User: The target is the transcriptional regulator MraZ from Deinococcus radiodurans: MPFGEYPYTIDDKGRVVMPPAFREFVEDGLILTRGMEGCLYAFPLPGWKRVEEQLEGLPLTDAGSRAFVRFFYSGASKARLDNQSRVSIPQTLRAFAGLDSDVIVAGAPGRLEFWNPQRWEAAIAAVQAEPPQPDLLANFVA
The starting antibody Fv, numbered sequentially along its heavy (HC) and light (LC) chains, is: VH: QITLKESGPTLVKPTQTLTLTCTVSGFSRNIRAVHWIRQPPGKALEWLGVIYGNGVTEYNAAFMSRLTITKDNSKNQVVLTMNNMDPVDTATYYCARDGDYISGPAYWGQGTLVTVSS VL: DIQMTQSPSSLSASVGDRVTITCKASQDVKHNVAWYQQKPGKAPKLLIYDASTRLTGVPDRFSGSGYGTDFTFTISSLQPEDIATYFCQQDWGLRWTFGQGTKLEIK

In silico complex, binder last:
């Protein structure tokens, strides 16, 4: 599974070099989309069908479910590493995530995330200020 | 140089199982994504499925009940197995791979014609 | 599934003519369209990918354009060796789908 965070730059054509640690994870392609906290999510193309099945399983009679499906699926873009191990991020996704010149590429369970550095610092700071509830962490520290 | 070559029987009887092998060379030691595609005589190409580098498979829903794709990285082989063959399955079968940096089947095998008849 | 509807199904033209073939996708596929040449008894040969990018070694007379649902493939000056069937393919969805093909003949 992908680990760590890596500071990189995005060029004027919207391309980011994929950290070497993450290249195998997405070697057969990836799906980029909007993340929940104003970042981008990147899912490996192998196994993307399970994400689609989860989206299809949401209740369409619920407005929150329709809004989430619209948010997540309509922003999705298929991508692939080029011969210099770069991924091209569409302008609409760069605008959404505030990706301008600097980007944090971070690992997460089952995905990668692309972050504006200031947003990333804020997200980390928020966890430090308000740690998860003790019962959520009980088995982790026990 | 990346090459793909299909091998297997050219004649199969109805109800029998077809097994085709795609031998891949010029890749890294692990086989990257390989697709199977067929073309009935005089008709359009039909995508059958893919096996990715990590072993995940995806199949065309029309064929998934009788189709299996497997791989053996030590032999650089991808194997198509298709059960319960019927004369309508007569086609040229291709294995193909995306380009290293492009989406789309850039590298194709030469194809093998499989005829299904009694 | 994403349907690729190709037009025309056959075409006859003279050497030096400009030839145009179209593909319409049943839904938005962005720029994820490829064009292939297939000669009888041969595997398809990729000419154009990402709607408009020529593969290295493909002559300049071949070009493609389009975005979304409407795509065009053009041969600017037809040559005798261009006799073949041409077809489009979408690579936006998980399942690749292909147009039915356009058979090109020389008058």
């Amino acid at each position: 599974m992908p680990f760590g965070e890596y500071p990189y730059t995005i060029d004027d054509k919207g391309r980011v070099v994929m950290p070497p640690a993450f290249r195998e994870f997405v070697e057969d392609g990836l799906i980029l989309t909007r993340g929940m906290e104003g970042c981008l999510y990147a899912f490996p193309l192998p196994g993307w069908k399970r994400v689609e099945e989860q989206l299809e399983g949401l209740p369409l009679t619920d407005a929150g479910s329709r809004a989430f499906v619209r948010f997540f699926y309509s922003g999705a873009s298929k991508a692939r590493l080029d011969n210099q191990s770069r991924v091209s991020i569409p302008q609409t996704l760069r605008a959404f995530a505030g990706l301008d010149s600097d980007v944090i590429v971070a690992g997460a369970p089952g995905r990668l995330e692309f972050w504006n550095p200031q947003r990333w610092e804020a997200a980390i700071a928020a966890v430090q200020a308000e740690p998860p509830q003790p019962d959520l962490l009980a088995n982790f520290v026990a | 140089q990346i090459t793909l070559k299909e091998s297997g029987p050219t004649l199969v009887k109805p109800t029998q199982t077809l097994t085709l092998t795609c031998t891949v060379s010029g890749f890294s030691r692990n086989i990257r994504a390989v697709h199977w595609i067929r073309q009935p005589p005089g008709k359009a190409l039909e995508w059958l499925g893919v096996i990715y580098g990590n072993g995940v498979t995806e199949y065309n829903a029309a064929f998934m009940s009788r189709l299996t794709i497997t791989k053996d990285n030590s032999k650089n082989q991808v194997v198509l197995t298709m059960n319960n063959m019927d004369p309508v399955d007569t086609a040229t079968y291709y294995c193909a791979r995306d380009g290293d940096y492009i989406s789309g089947p850039a590298y194709w095998g030469q194809g093998t014609l499989v005829t299904v008849s009694s | 599934d994403i349907q690729m509807t190709q037009s025309p199904s056959s075409l006859s033209a003279s050497v030096g003519d400009r030839v145009t073939i179209t593909c319409k996708a049943s839904q938005d596929v962005k720029h994820n369209v490829a064009w292939y040449q297939q000669k009888p008894g041969k595997a398809p040969k990729l000419l154009i990918y990402d709607a408009s990018t020529r593969l290295t070694g493909v002559p300049d007379r071949f070009s493609g354009s389009g975005y979304g649902t409407d795509f065009t493939f053009t041969i600017s000056s037809l040559q005798p060796e261009d006799i073949a069937t041409y077809f489009c393919q979408q690579d936006w969805g998980l399942r690749w789908t292909f147009g039915q093909g356009t058979k090109l003949e020389i008058k």

Reply: All structures here, and all verdicts on binding, are computed rather than measured.

User: HC Arg32 in CDR-H1 lies against target Glu27, hydrogen-bonds to its backbone and forms a salt bridge with target Asp28, but sits near target Arg80. HC Ile102 in CDR-H3 grazes that arginine. How is HC R32K/I102H predicted to alter recognition of the target?

Reply: Predicted recognition improves, and this variant becomes the parent. Both new residues make only faint contact, but hydrogen bonds appear elsewhere: HC Asn30 to target Glu27, the HC Thr57 backbone to target Lys49, and LC Lys30 to the backbone of target Ser74. Less repulsion from target Arg80 may help, though neither mutation can be credited separately.

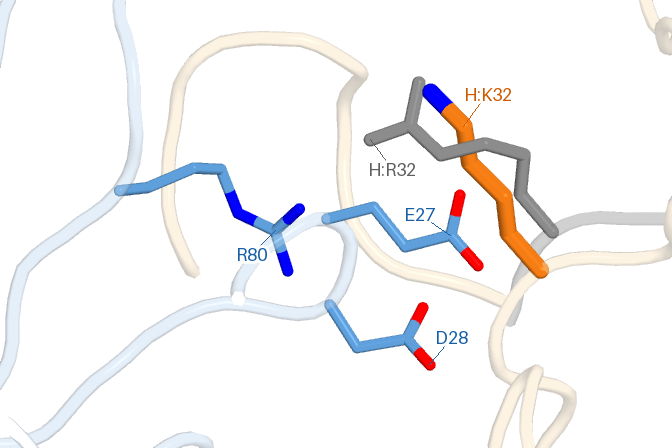
HC R32K, with the old side chain gray, the new one orange, and target Glu27, Asp28 and Arg80 blue. Only one of the repeated predictions is pictured each time, with dashes for its possible hydrogen bonds; some don't hold up in repeat predictions, and the text doesn't count them.

User: LC Asp91 in CDR-L3 makes a backbone hydrogen bond with target Lys78. If the binder carried LC D91L, would its predicted binding get stronger?

Reply: No, it is predicted to weaken greatly, and no reliable bound arrangement emerges. Leucine keeps the backbone groups, so the likelier problem is replacing a negative charge with a hydrophobic group beside a lysine.

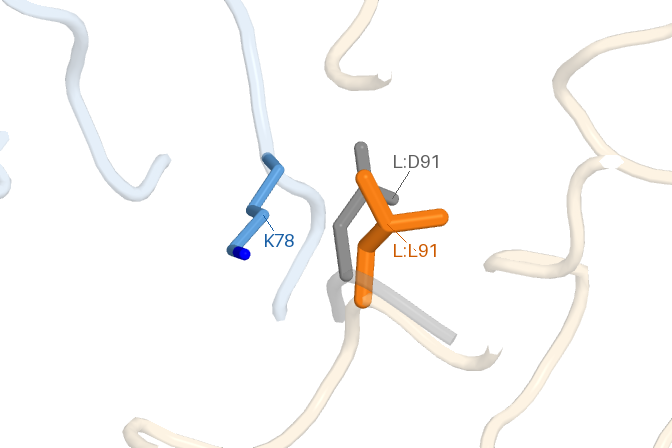
HC-partnering light-chain mutation D91L beside target Lys78.

User: HC Tyr52 in CDR-H2 rests against target Asp28, Leu45 and Pro46. Is the HC Y52V variant expected to bind less or more avidly than the parent?

Reply: Less avidly, by prediction. Valine still meets target Asp28 and Pro46 but misses Leu45. HC Asn30 and Ala33 lose their hold on target Glu27 and Asp28, while the LC gains contacts with target Pro46, Glu52 and Tyr73. The smaller side chain probably lets the antibody shift into a poorer fit.

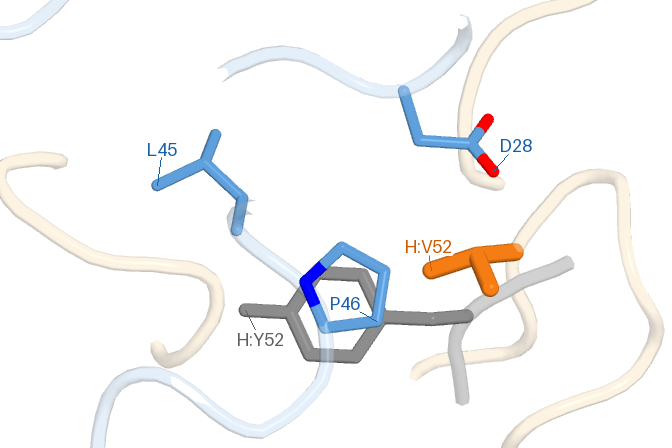
HC Y52V with target Asp28, Leu45 and Pro46.

User: What happens to modelled binding with HC Y52H, which replaces the same tyrosine on that patch?

Reply: Modelled binding deteriorates sharply, and the antibody cannot be placed with confidence. Histidine's smaller, more polar ring may cover target Leu45 and Pro46 poorly, suggesting that aromaticity alone is not enough.

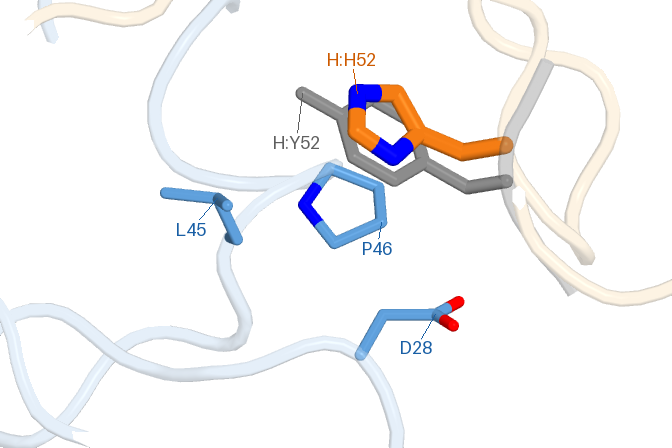
HC Y52H with target Asp28, Leu45 and Pro46.

User: HC Ala33 in CDR-H1 nestles against target Asp28 and makes a backbone hydrogen bond to it. Relative to the parent, would HC A33T be expected to raise or lower binding?

Reply: It is expected to lower it. Threonine makes its own hydrogen bond to target Asp28, but the backbone bond and packing go, as does the bond from HC Asn30 to target Glu27. A branched side chain may keep this loop from sitting close.

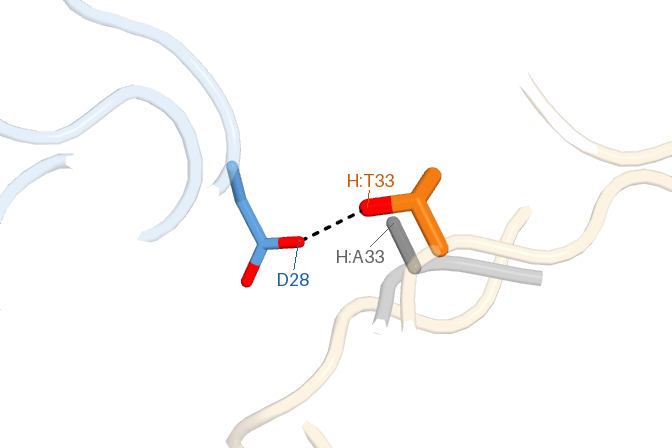
HC A33T beside target Asp28.

User: HC Y52M/LC L94Y changes the tyrosine along with a CDR-L3 leucine that contacts target Leu45, Trp48 and Lys49. Would it be predicted to mature affinity?

Reply: No, computed affinity erodes severely, with no trustworthy complex to inspect. Both original residues meet target Leu45, so a flexible methionine and a bulkier tyrosine may disrupt a shared hydrophobic patch. Their effects cannot be separated.

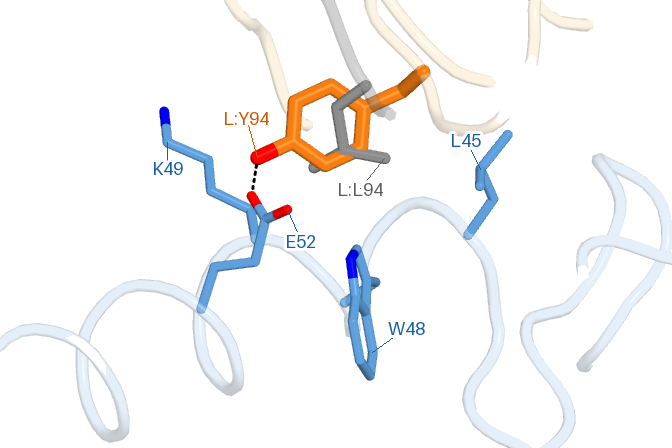
LC L94Y with target Leu45, Trp48, Lys49 and Glu52.

User: How does HC Y52I, putting isoleucine where tyrosine meets target Asp28, Leu45 and Pro46, alter modelled recognition?

Reply: Recognition is predicted to worsen greatly, and the binding position becomes uncertain. Hydrophobicity apparently cannot replace the broad, flat ring. The contacts do not explain why isoleucine fares worse than valine.

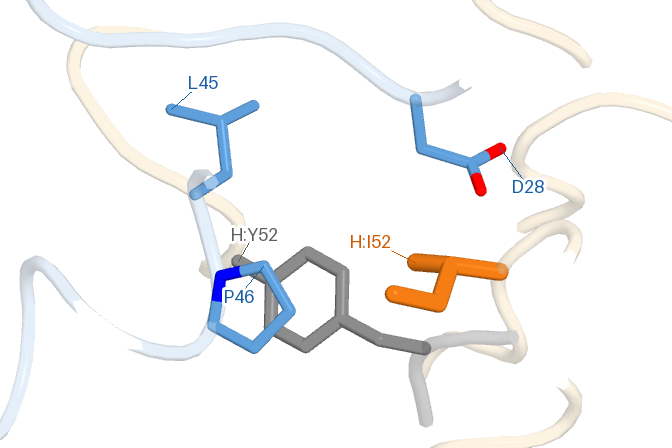
HC Y52I with target Asp28, Leu45 and Pro46.

User: HC Y52K/D100L replaces that tyrosine and a CDR-H3 aspartate that only brushes target Arg80 and Leu81. Would predicted binding get stronger?

Reply: No, it is predicted to become far weaker, without a dependable pose. Lysine brings charge to a partly hydrophobic patch, and leucine removes an acid near target Arg80. Either could contribute.

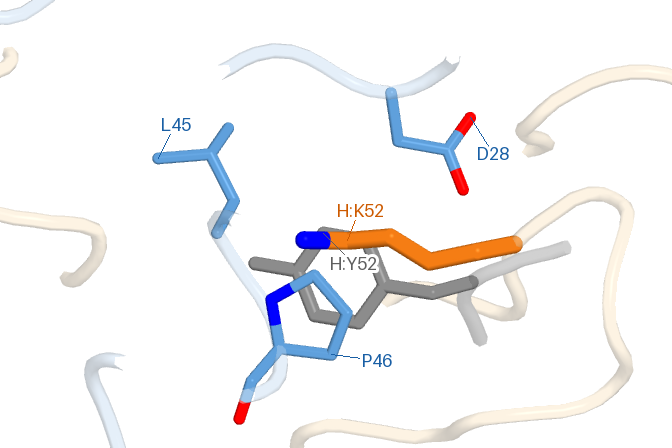
HC Y52K, laid onto the parent's pose, with target Asp28, Leu45 and Pro46.

User: HC Asn54 in CDR-H2 touches target Pro46, and HC Tyr101 in CDR-H3 lies across target Asp82 and Asn83. Is HC N54I/Y101T predicted to bind less or more avidly than the parent?

Reply: Much less avidly, according to the prediction, which yields no convincing complex. Threonine probably lacks the tyrosine's reach, and isoleucine may fit badly beside the proline, but the blame cannot be divided.

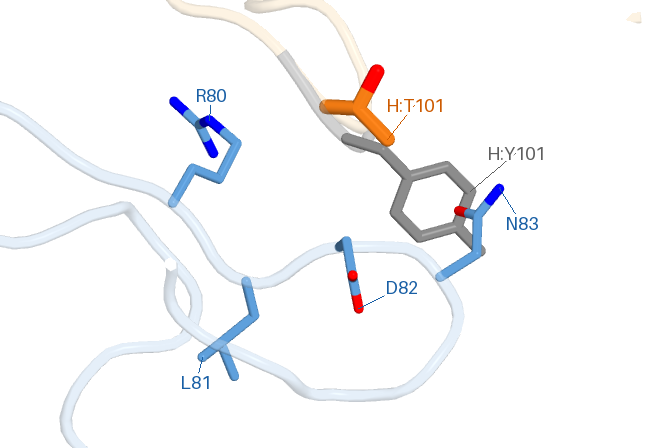
HC Y101T with target Arg80, Leu81, Asp82 and Asn83.

User: In CDR-H2, HC Glu58 leans on target Lys49 and forms a salt bridge with it, while HC Tyr52 covers the patch around target Pro46. What happens to predicted binding with HC Y52H/E58D?

Reply: Predicted binding deteriorates steeply, and no contacts can be assigned reliably. HC Y52H does that alone, so this says little about the shorter acid.

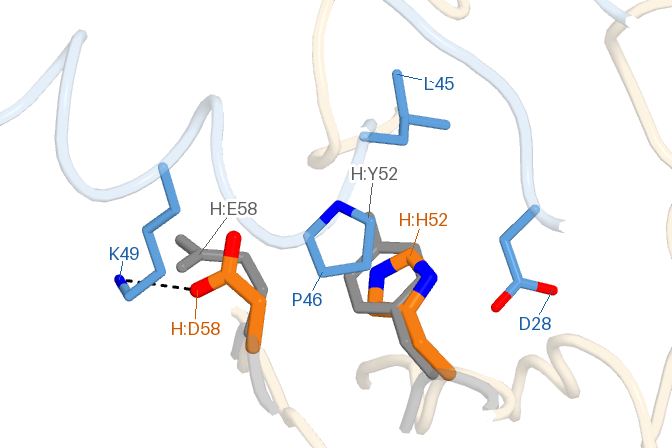
HC Y52H/E58D with target Asp28, Leu45, Pro46 and Lys49.

User: Would HC E58N, which swaps that partner of target Lys49 for a neutral residue, be expected to raise or lower binding?

Reply: Neither; predicted binding stays about the same, and the parent is kept. Asparagine scarcely reaches the lysine, and HC Asn30 loses its bond to target Glu27. However, HC Lys32 gains a salt bridge with target Glu27 and a backbone hydrogen bond with Asp28, and HC Gly99 gains a backbone bond with target Arg80. These may offset the losses.

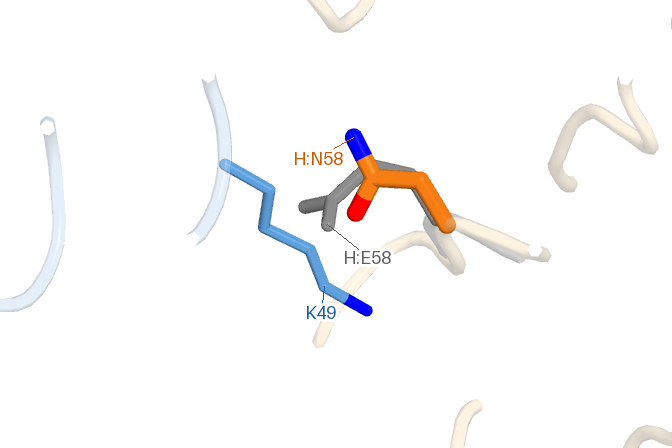
HC E58N beside target Lys49.

User: HC Ser103 in CDR-H3 makes only glancing contact with target Lys78 and Arg80. Would HC S103D count as affinity-maturing in the predictions?

Reply: Yes, it improves predicted affinity, and this variant becomes the parent. Aspartate settles against target Lys78 and forms a salt bridge with Arg80. A short acid likely suits this spot because it complements two basic side chains while adding little bulk.

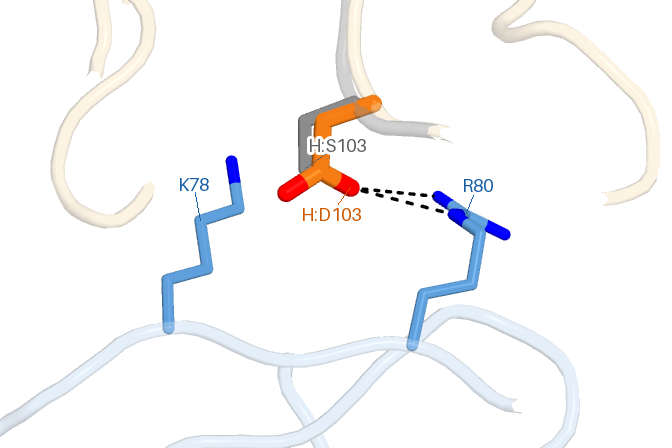
HC S103D with target Lys78 and Arg80.

User: In this parent, HC Tyr101 still covers target Asp82 and Asn83. How does HC Y101S alter predicted recognition?

Reply: Predicted recognition worsens. Serine keeps contact with target Asp82 but loses Asn83, probably because it is too small to span both.

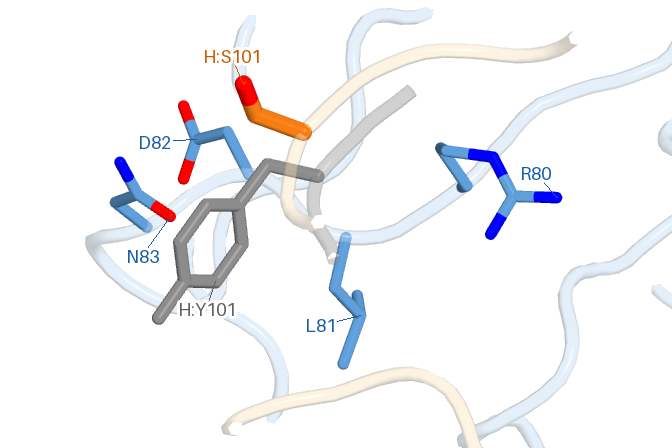
HC Y101S with target Arg80, Leu81, Asp82 and Asn83.

User: HC Glu58 pairs with target Lys49, and HC Asp100 skims target Arg80 and Leu81. If the binder carried HC E58W/D100W, would modelled binding get stronger?

Reply: No, it is predicted to weaken drastically, leaving no credible docking. Two large rings may crowd the interface while removing acids near basic target residues. Since HC E58N is tolerated, losing the charge at that position seems unlikely to be the whole cause.

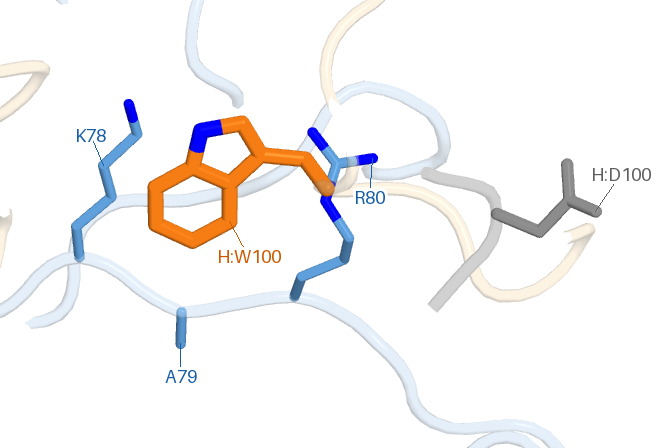
HC D100W, laid onto the parent's pose, with target Lys78, Ala79 and Arg80.

User: Which design ranks best overall?

Reply: The one carrying HC R32K/I102H/S103D, which is predicted to bind far better than the start, with moderate confidence in its modelled interface. Its sequence is: VH: QITLKESGPTLVKPTQTLTLTCTVSGFSRNIKAVHWIRQPPGKALEWLGVIYGNGVTEYNAAFMSRLTITKDNSKNQVVLTMNNMDPVDTATYYCARDGDYHDGPAYWGQGTLVTVSS VL: DIQMTQSPSSLSASVGDRVTITCKASQDVKHNVAWYQQKPGKAPKLLIYDASTRLTGVPDRFSGSGYGTDFTFTISSLQPEDIATYFCQQDWGLRWTFGQGTKLEIK

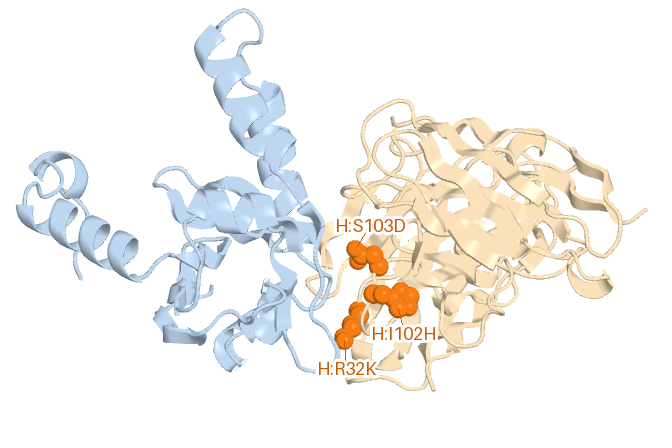
The whole final complex, with the target pale blue, the binder pale orange, and the HC R32K/I102H/S103D side chains as orange spheres.

User: What does this target want from a binder?

Reply: The predictions favor acids around target Lys78 and Arg80: HC Asp98 and Asp103 pair with the arginine, and LC Asp91 sits by the lysine. They favor tyrosine at HC 52, across target Asp28, Leu45 and Pro46, and at HC 101, across target Asp82 and Asn83. They also prefer small HC Ala33 against target Asp28, and HC Lys32 with His102, judged only as a pair.

Along the target helix, LC Leu94 supplies hydrophobic contact with Leu45, Trp48 and Lys49, and LC Arg95 pairs with target Glu52, though neither is varied alone. The salt bridge from HC Glu58 to target Lys49 appears replaceable.

The predictions argue against shrinking either tyrosine, putting a branched residue at HC 33, making LC 91 hydrophobic, or introducing bulky rings at HC 58 and 100 together.